# Binder design notebook: DUF4825 domain-containing protein

Target: DUF4825 domain-containing protein, from Bacillus.

Target sequence: MNDRNGKALDVTYGVKENAGYTEEQFDAFWFDQKDTIEKTYLYNAIALFILVDNVEQVTLNMSSKDEPSVTFKRKQLEKELPHPFKKYKDDTAFWQKELVDGVVKSKKKRQDVYKAFPMQK

Starting design, a 67-residue minibinder and the first reference: MSNKEFVIKLFEQLLKETDDPEEKKLLKEAIEEIKENDFTKETYAIYIPILGELYGGKYMDVYVKFH

The predicted pose of the binder on its target:
Amino acid sequence: MNDRNGKALDVTYGVKENAGYTEEQFDAFWFDQKDTIEKTYLYNAIALFILVDNVEQVTLNMSSKDEPSVTFKRKQLEKELPHPFKKYKDDTAFWQKELVDGVVKSKKKRQDVYKAFPMQK
Amino acid sequence: MSNKEFVIKLFEQLLKETDDPEEKKLLKEAIEEIKENDFTKETYAIYIPILGELYGGKYMDVYVKFH
């Protein structure tokens, strides 16, 4: 590992063992036609870039099911957003309105991001 | 404001807004750990993707690996 300062992060989602949730509950959350995977991956990538120092790349993947995966690059992802990353930390109201509602929950903005960063099945 | 302070504020706001008892418990634990520990990027990064619908932790284990 040449880069112990957190320049690249891998986030892997897996089915919880012994969690007590049914497969039906899992599928309803993750695969319910609400773009939950796309919203979750994009939000978490942006949040990691903004809130964890020295992160330049985030890969998000799922170890089961269709194994959806995406890799975001810090500089390229920032160019897709309406504000620079640091602006989103001005306060939590700005974070909610401009990042969560304005980017992650905006189907149009989310689709534009995933055109630049295609998800792999 | 530091990244630590901002994350605590985000989690405290989400704690007020969520009705899910399991998510509330996880948020309380995360806030306390972040406040009580010498906050590192490894500890902090683990909690970001775990919590809430937007944070991905409901119904799935989340593993974070640094390279």

Every structure and every effect on binding below is computed, judged from how a structure prediction model scored the interface, and nothing here has been measured.

## Step 1: I48T/F66V

This step makes two swaps in the binder: I48T in helix 3 and F66V in the last strand. Computed binding stays about level, so the reference is unchanged. I48 rests against target L48 and L51; T48 touches N44 and L48 instead. V66 keeps both of F66's neighbours, target G6 and L9. Threonine is smaller and more polar than isoleucine, but it still finds a partly greasy surface, which may be why little changes.

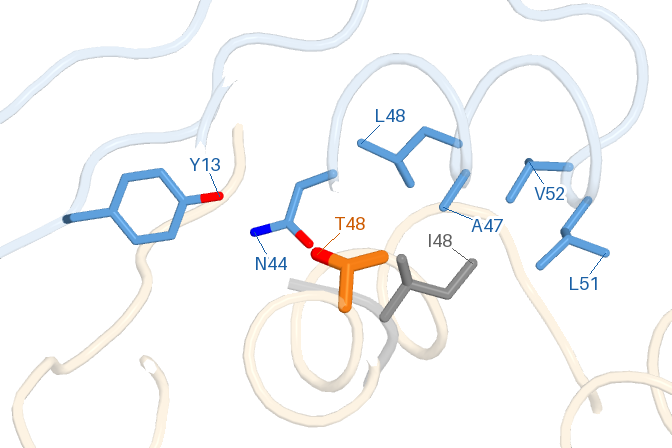
Close-up of I48T near target N44, L48 and L51, with the old side chain in gray, the new one in orange and the target's residues in blue. Here and below, any dashes link polar atoms that lie close in one sampled model; the text follows the consensus of the predictions, so the two can differ.

## Step 2: I48L

The same helix 3 position now takes a leucine, I48L, on its own. The design ranks about equal to the reference, which stays. L48 holds on to target L48 but gives up L51. Nearby, binder L51 picks up target Y43, while N3 loses its H-bond to target D53. Isoleucine and leucine are alike in size and greasiness, so a near-tie is unsurprising.

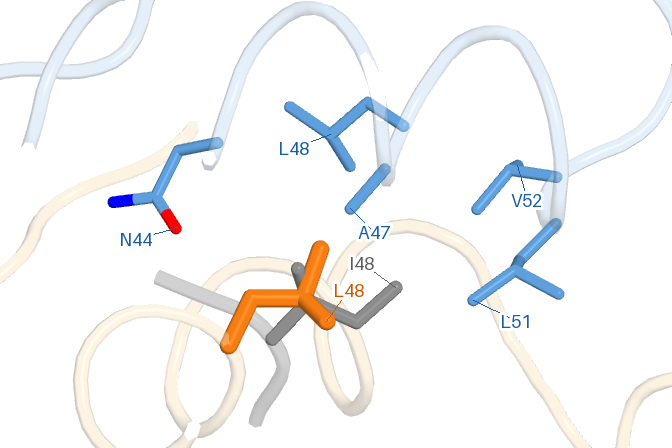
Close-up of I48L beside target N44, A47, L48 and L51.

## Step 3: L10K/E22D

L10K puts a charge in the middle of helix 1, and E22D shortens an acid in helix 2. Predicted binding hardly moves, and the reference stays. L10 sits against target T92 and W95, whereas K10 only grazes W95 and Q96. Residue 22 has no steady target contact with either side chain. Losing L10's greasy contact would be expected to cost something; the contacts don't show clearly why it doesn't, though K9 does gain a touch on T92.

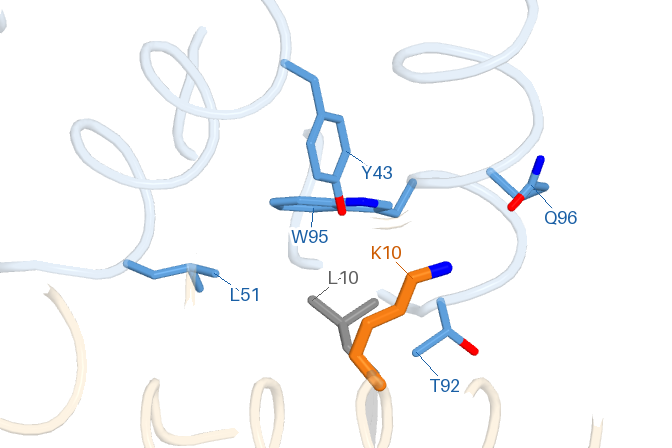
Close-up of L10K near target T92, W95 and Q96.

## Step 4: F6W/M60F

Two aromatic swaps arrive together: F6W in helix 1 and M60F in the loop before the strand. The pair is predicted to bind far better, and both swaps carry forward into a new reference. F6 already touches target L51, K89, D91, T92 and W95. W6 keeps most of these, adds A47 and I50, and makes an H-bond to the backbone of Y88. F60 stays among Y13, F26 and W30 and adds F29. Elsewhere, E17 forms a salt bridge with target K105. Tryptophan's larger ring and its polar NH probably suit this mixed pocket, but the step can't divide the gain between the two swaps.

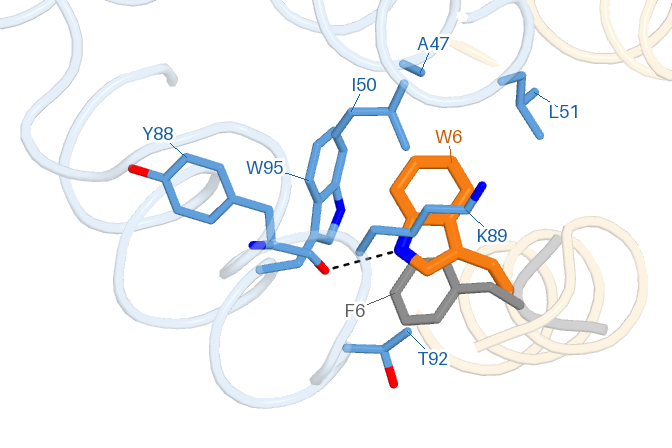
Close-up of F6W among target A47, I50, L51, Y88, K89, T92 and W95.

## Step 5: L10W

Helix 1 is tested again with L10W, alone. Computed binding drops sharply, and the reference holds. In the reference, L10 lies against target W95. W10 turns up beside Y43, A47 and L51 instead, and the whole pose shifts. W6 loses A47 and I50 along the way. The likely reason is bulk: a second large ring so close to W6 seems to compete for the same greasy surface.

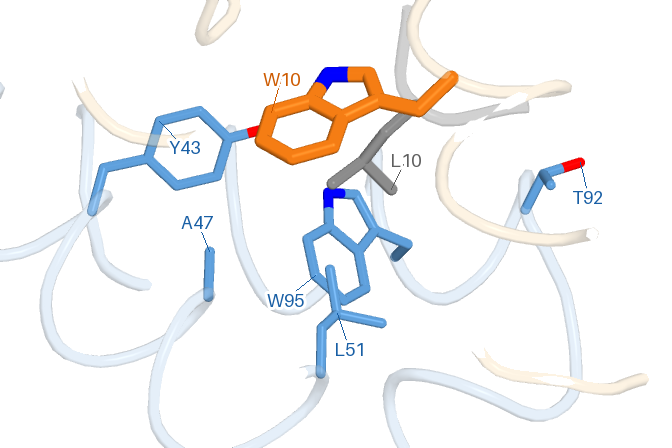
Close-up of L10W with target Y43, A47, L51 and W95.

## Step 6: Q13M/Y55M

Q13M changes helix 1 and Y55M changes the loop after helix 3. The result is level with the reference, which stays. Q13 has an H-bond to the backbone of target T92 and also touches T92's side chain; M13 gives up the H-bond but covers T92 and Q96. Y55 only grazes F29, and M55 has no steady contact at all. Methionine's greasy reach may offset the lost H-bond at 13.

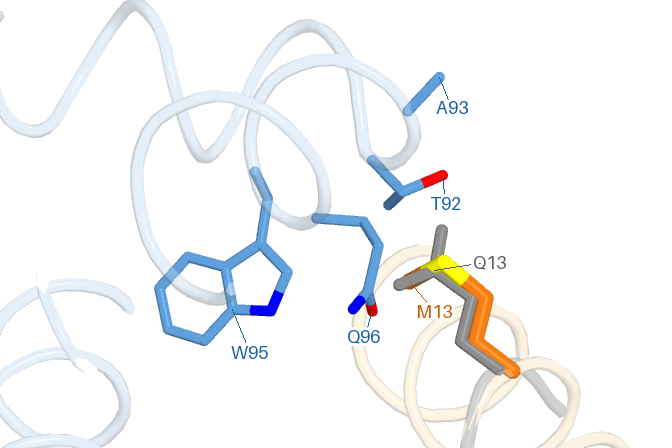
Close-up of Q13M near target T92, W95 and Q96.

## Step 7: K9N/K58Y

Two lysines go at once: K9N in helix 1 and K58Y in the loop leading to the strand. The pair is predicted to impair binding, so neither swap is kept. N9 still reaches target T92, as K9 does. K58 rests on target Y21, while Y58 has only a faint contact with K16. Around it, Y59 loses F29 and F60 loses Y13. The contacts point towards the loop, perhaps because the bulky ring at 58 disturbs its neighbours, but the swaps aren't separated.

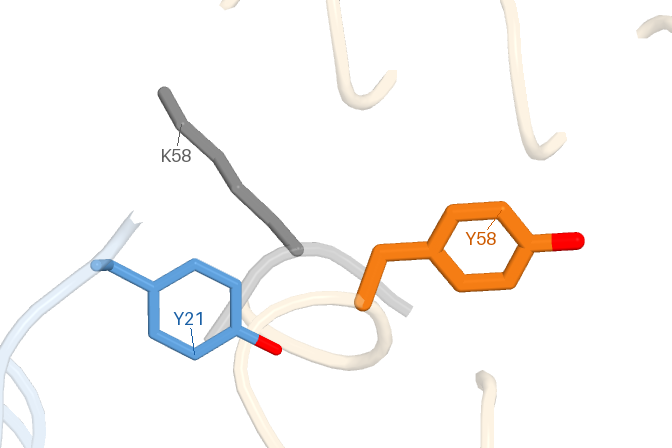
Close-up of K58Y beside target Y21.

## Step 8: E53Q

In the loop after helix 3, E53Q removes a negative charge. There is no real change in the computed ranking, and the reference remains. E53 only brushes target K39, while Q53 settles against Y43. Gains and losses nearby are mixed: D61 picks up H-bonds to Y21, while K58 and Y59 both lose their contact with it. With E53 so lightly engaged, its charge probably contributes little here.

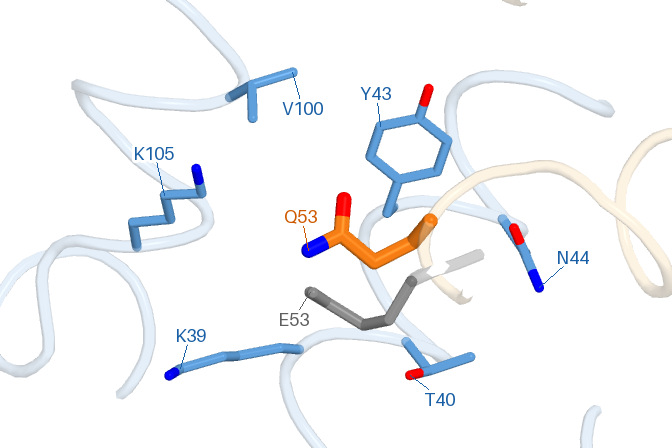
Close-up of E53Q with target K39, Y43 and neighbouring residues.

## Step 9: V64N

V64N places a polar side chain in the middle of the binder's strand. The design ranks far lower, and the reference stays. V64 itself only skims target L9 and D10, yet with N64 the model no longer places the binder with any confidence. So faint a contact doesn't explain so large a loss. Asparagine's polarity may simply suit this stretch of strand poorly.

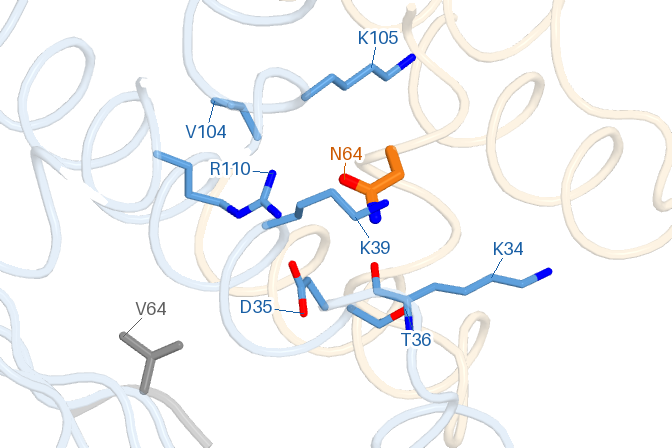
Close-up of V64N, with the variant laid onto the earlier design's pose, near target K34, K39, V104 and K105.

## Step 10: P49A

P49A trims a proline near the end of helix 3. Computed binding comes out about even, and the reference is kept. P49 touches target V11, Y13 and L48, and its backbone makes an H-bond to Y13. A49 keeps that H-bond but not the side-chain contacts. The smaller residue gives up surface; the surviving backbone bond may help to limit the cost.

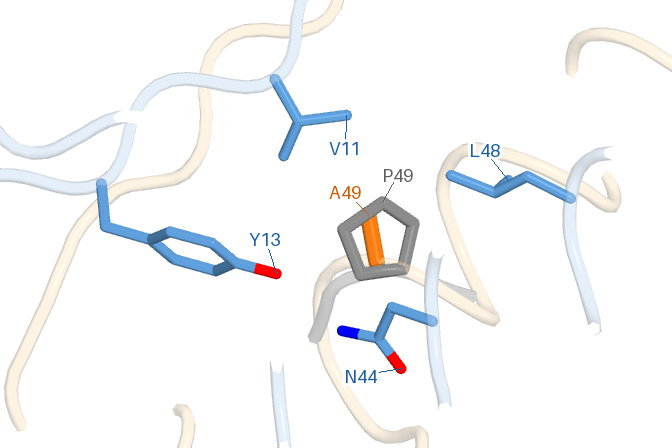
Close-up of P49A near target V11, Y13 and L48.

## Step 11: L10F/F66L

L10F puts an aromatic ring in helix 1, and F66L takes one out of the strand. The pair is predicted to bind far worse, so the reference stands. In the reference, L10 lies against target W95 and F66 against L9. With both swaps made, the model finds no placement it trusts, so there are no new contacts to compare. Crowding by the ring at 10 is a possible cause, but F66L could share the blame.

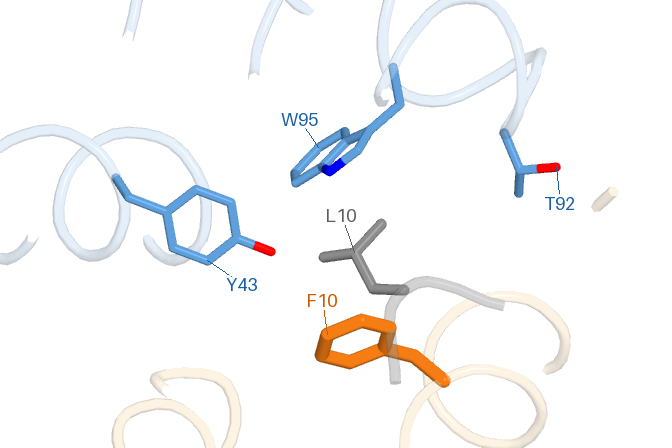
Close-up of L10F near target Y43, T92 and W95.

## Step 12: Y55V/F60A

Two loop residues shrink together: Y55V and F60A. Computed binding goes up, and both swaps enter the new reference. V55 grazes target F29 just as Y55 does. A60 still sits by Y13, F26 and W30, giving up only F29. Nearby, Y59 gains a backbone H-bond to W30, E53 reaches Y43 and L54 reaches T36. A small side chain at 60 may let the loop settle closer, though the pair can't say which swap matters.

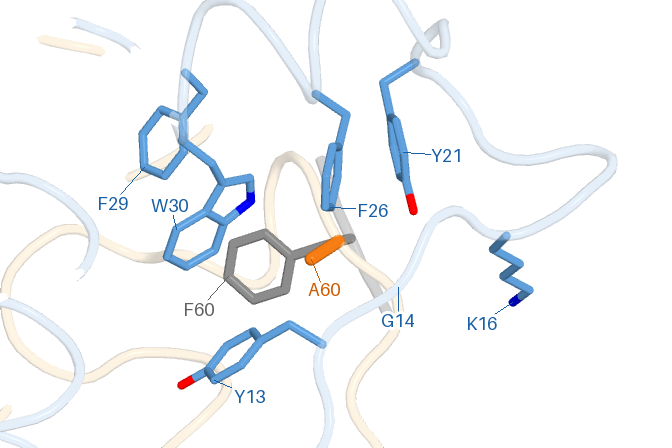
Close-up of F60A among target Y13, F26, F29 and W30.

## Step 13: W6F/A60F

Both positions now take phenylalanine: W6F in helix 1 and A60F in the loop. The predicted loss is large, and the reference keeps W6 and A60. F6 no longer reaches target A47, I50 or L51, and the H-bond to the backbone of Y88 is gone. F60, by contrast, regains F29 and keeps its other neighbours. The smaller ring's lost contacts at 6 are the likelier cause, although two swaps were made.

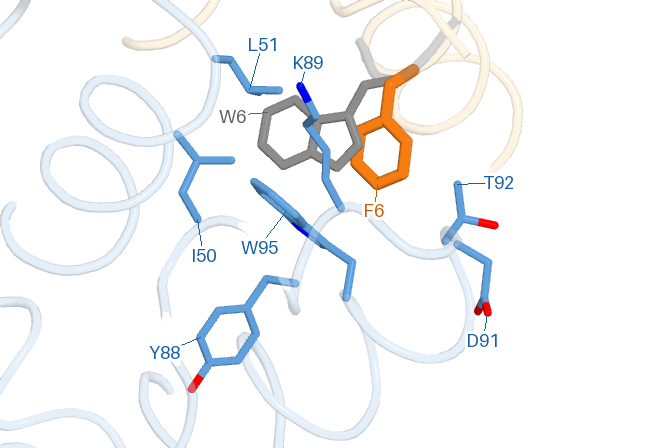
Close-up of W6F with target I50, L51, Y88, K89 and W95.

## Step 14: E53D/Y59F

E53D shortens an acid in the loop, and Y59F removes a hydroxyl a few residues on. Binding is predicted to be much the same, and the reference stays. D53 touches target Y43, as E53 does. F59 keeps Y21, F29 and the backbone H-bond to W30, losing only Q25. The aromatic ring seems to do most of the work at 59, with the hydroxyl adding little.

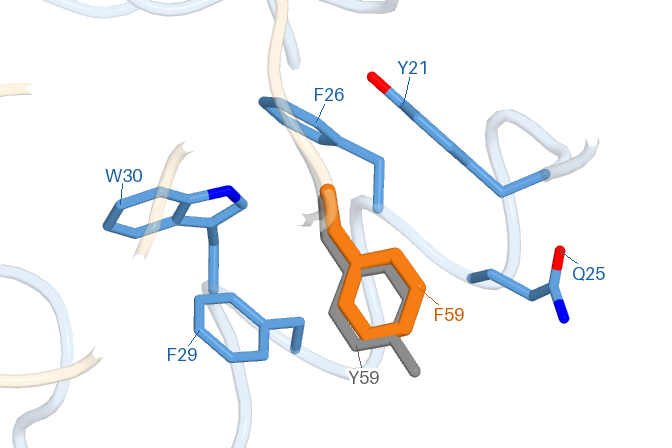
Close-up of Y59F near target Y21, Q25, F29 and W30.

## Step 15: P49A

P49A returns, this time beside V55 and A60. Now the design ranks higher, and A49 joins the reference. P49 touches target V11 and L48 and makes a backbone H-bond to Y13. A49 keeps V11 and the Y13 bond, lets go of L48, and gains a backbone H-bond to N44. Unlike proline, alanine has a backbone NH free to bond, which may help here. The same swap was neutral in step 10, so its value seems to depend on its surroundings.

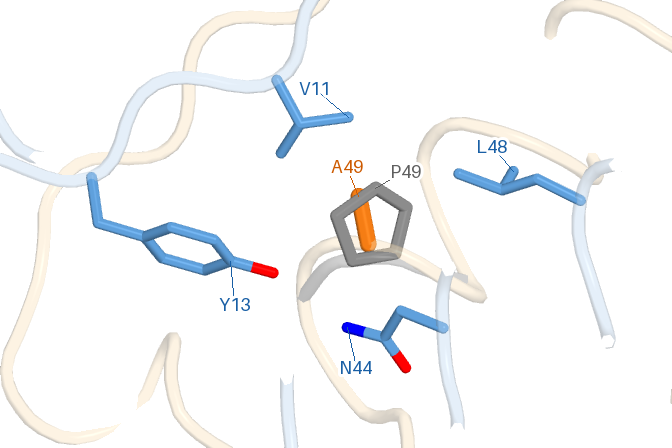
Close-up of P49A near target V11, Y13, N44 and L48.

## Step 16: E53I/D61E

E53I makes the loop greasier, and D61E lengthens an acid at the start of the strand. The computed ranking barely shifts, and the reference stays. I53 keeps target K39, T40 and Y43 and adds K105. E61 repeats all of D61's contacts: paired backbone H-bonds with G14, another to Y21, and a touch on K16. With the old contacts so well preserved, little change is to be expected.

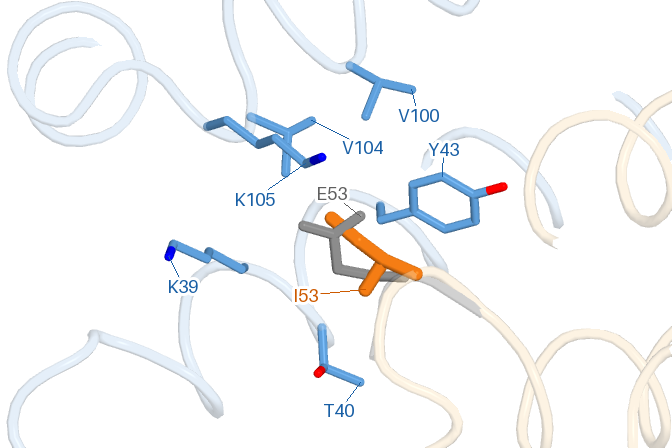
Close-up of E53I beside target K39, T40, Y43 and K105.

## The design that ranks highest

The best design is the reference from step 15, which carries F6W, P49A, Y55V and M60A relative to the start. It is predicted to bind far better than the starting design.

Final design: MSNKEWVIKLFEQLLKETDDPEEKKLLKEAIEEIKENDFTKETYAIYIAILGELVGGKYADVYVKFH

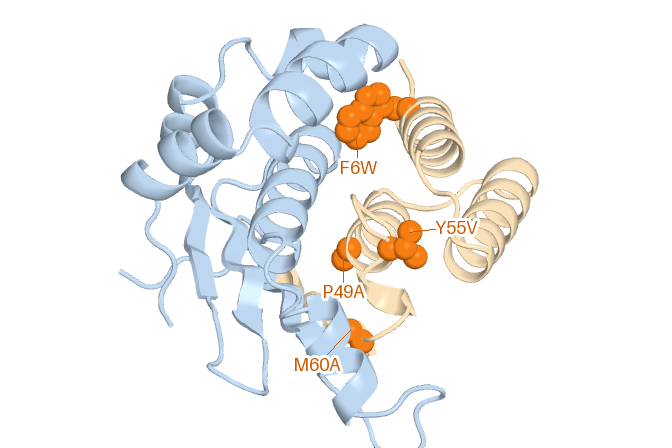
The whole final complex, with the target in pale blue, the binder in pale orange and the side chains that differ from the start shown as orange spheres.

## What this target seems to want

The predictions favor a large aromatic at binder position 6, set against target A47, I50, K89 and W95. Tryptophan is present on the better side of both comparisons there, though position 60 changed each time. At 10, leucine is the safe choice: tryptophan alone is predicted to do great harm, phenylalanine fails alongside F66L, and lysine is tolerated in the starting design.

In the loop, position 59 wants an aromatic ring against target Y21 and F29, with or without the hydroxyl. Position 60 seems to suit a small residue beside Y13, F26 and W30, though that evidence comes from paired swaps. Alanine at 49 ranges from neutral to helpful.

The strand pairs backbone to backbone with the target's own strand, and a polar residue at 64 is best avoided. Positions 48 and 53 accept varied side chains with little predicted effect, so they leave room for other needs. Changing K9 and K58 together is a predicted loss that remains unassigned.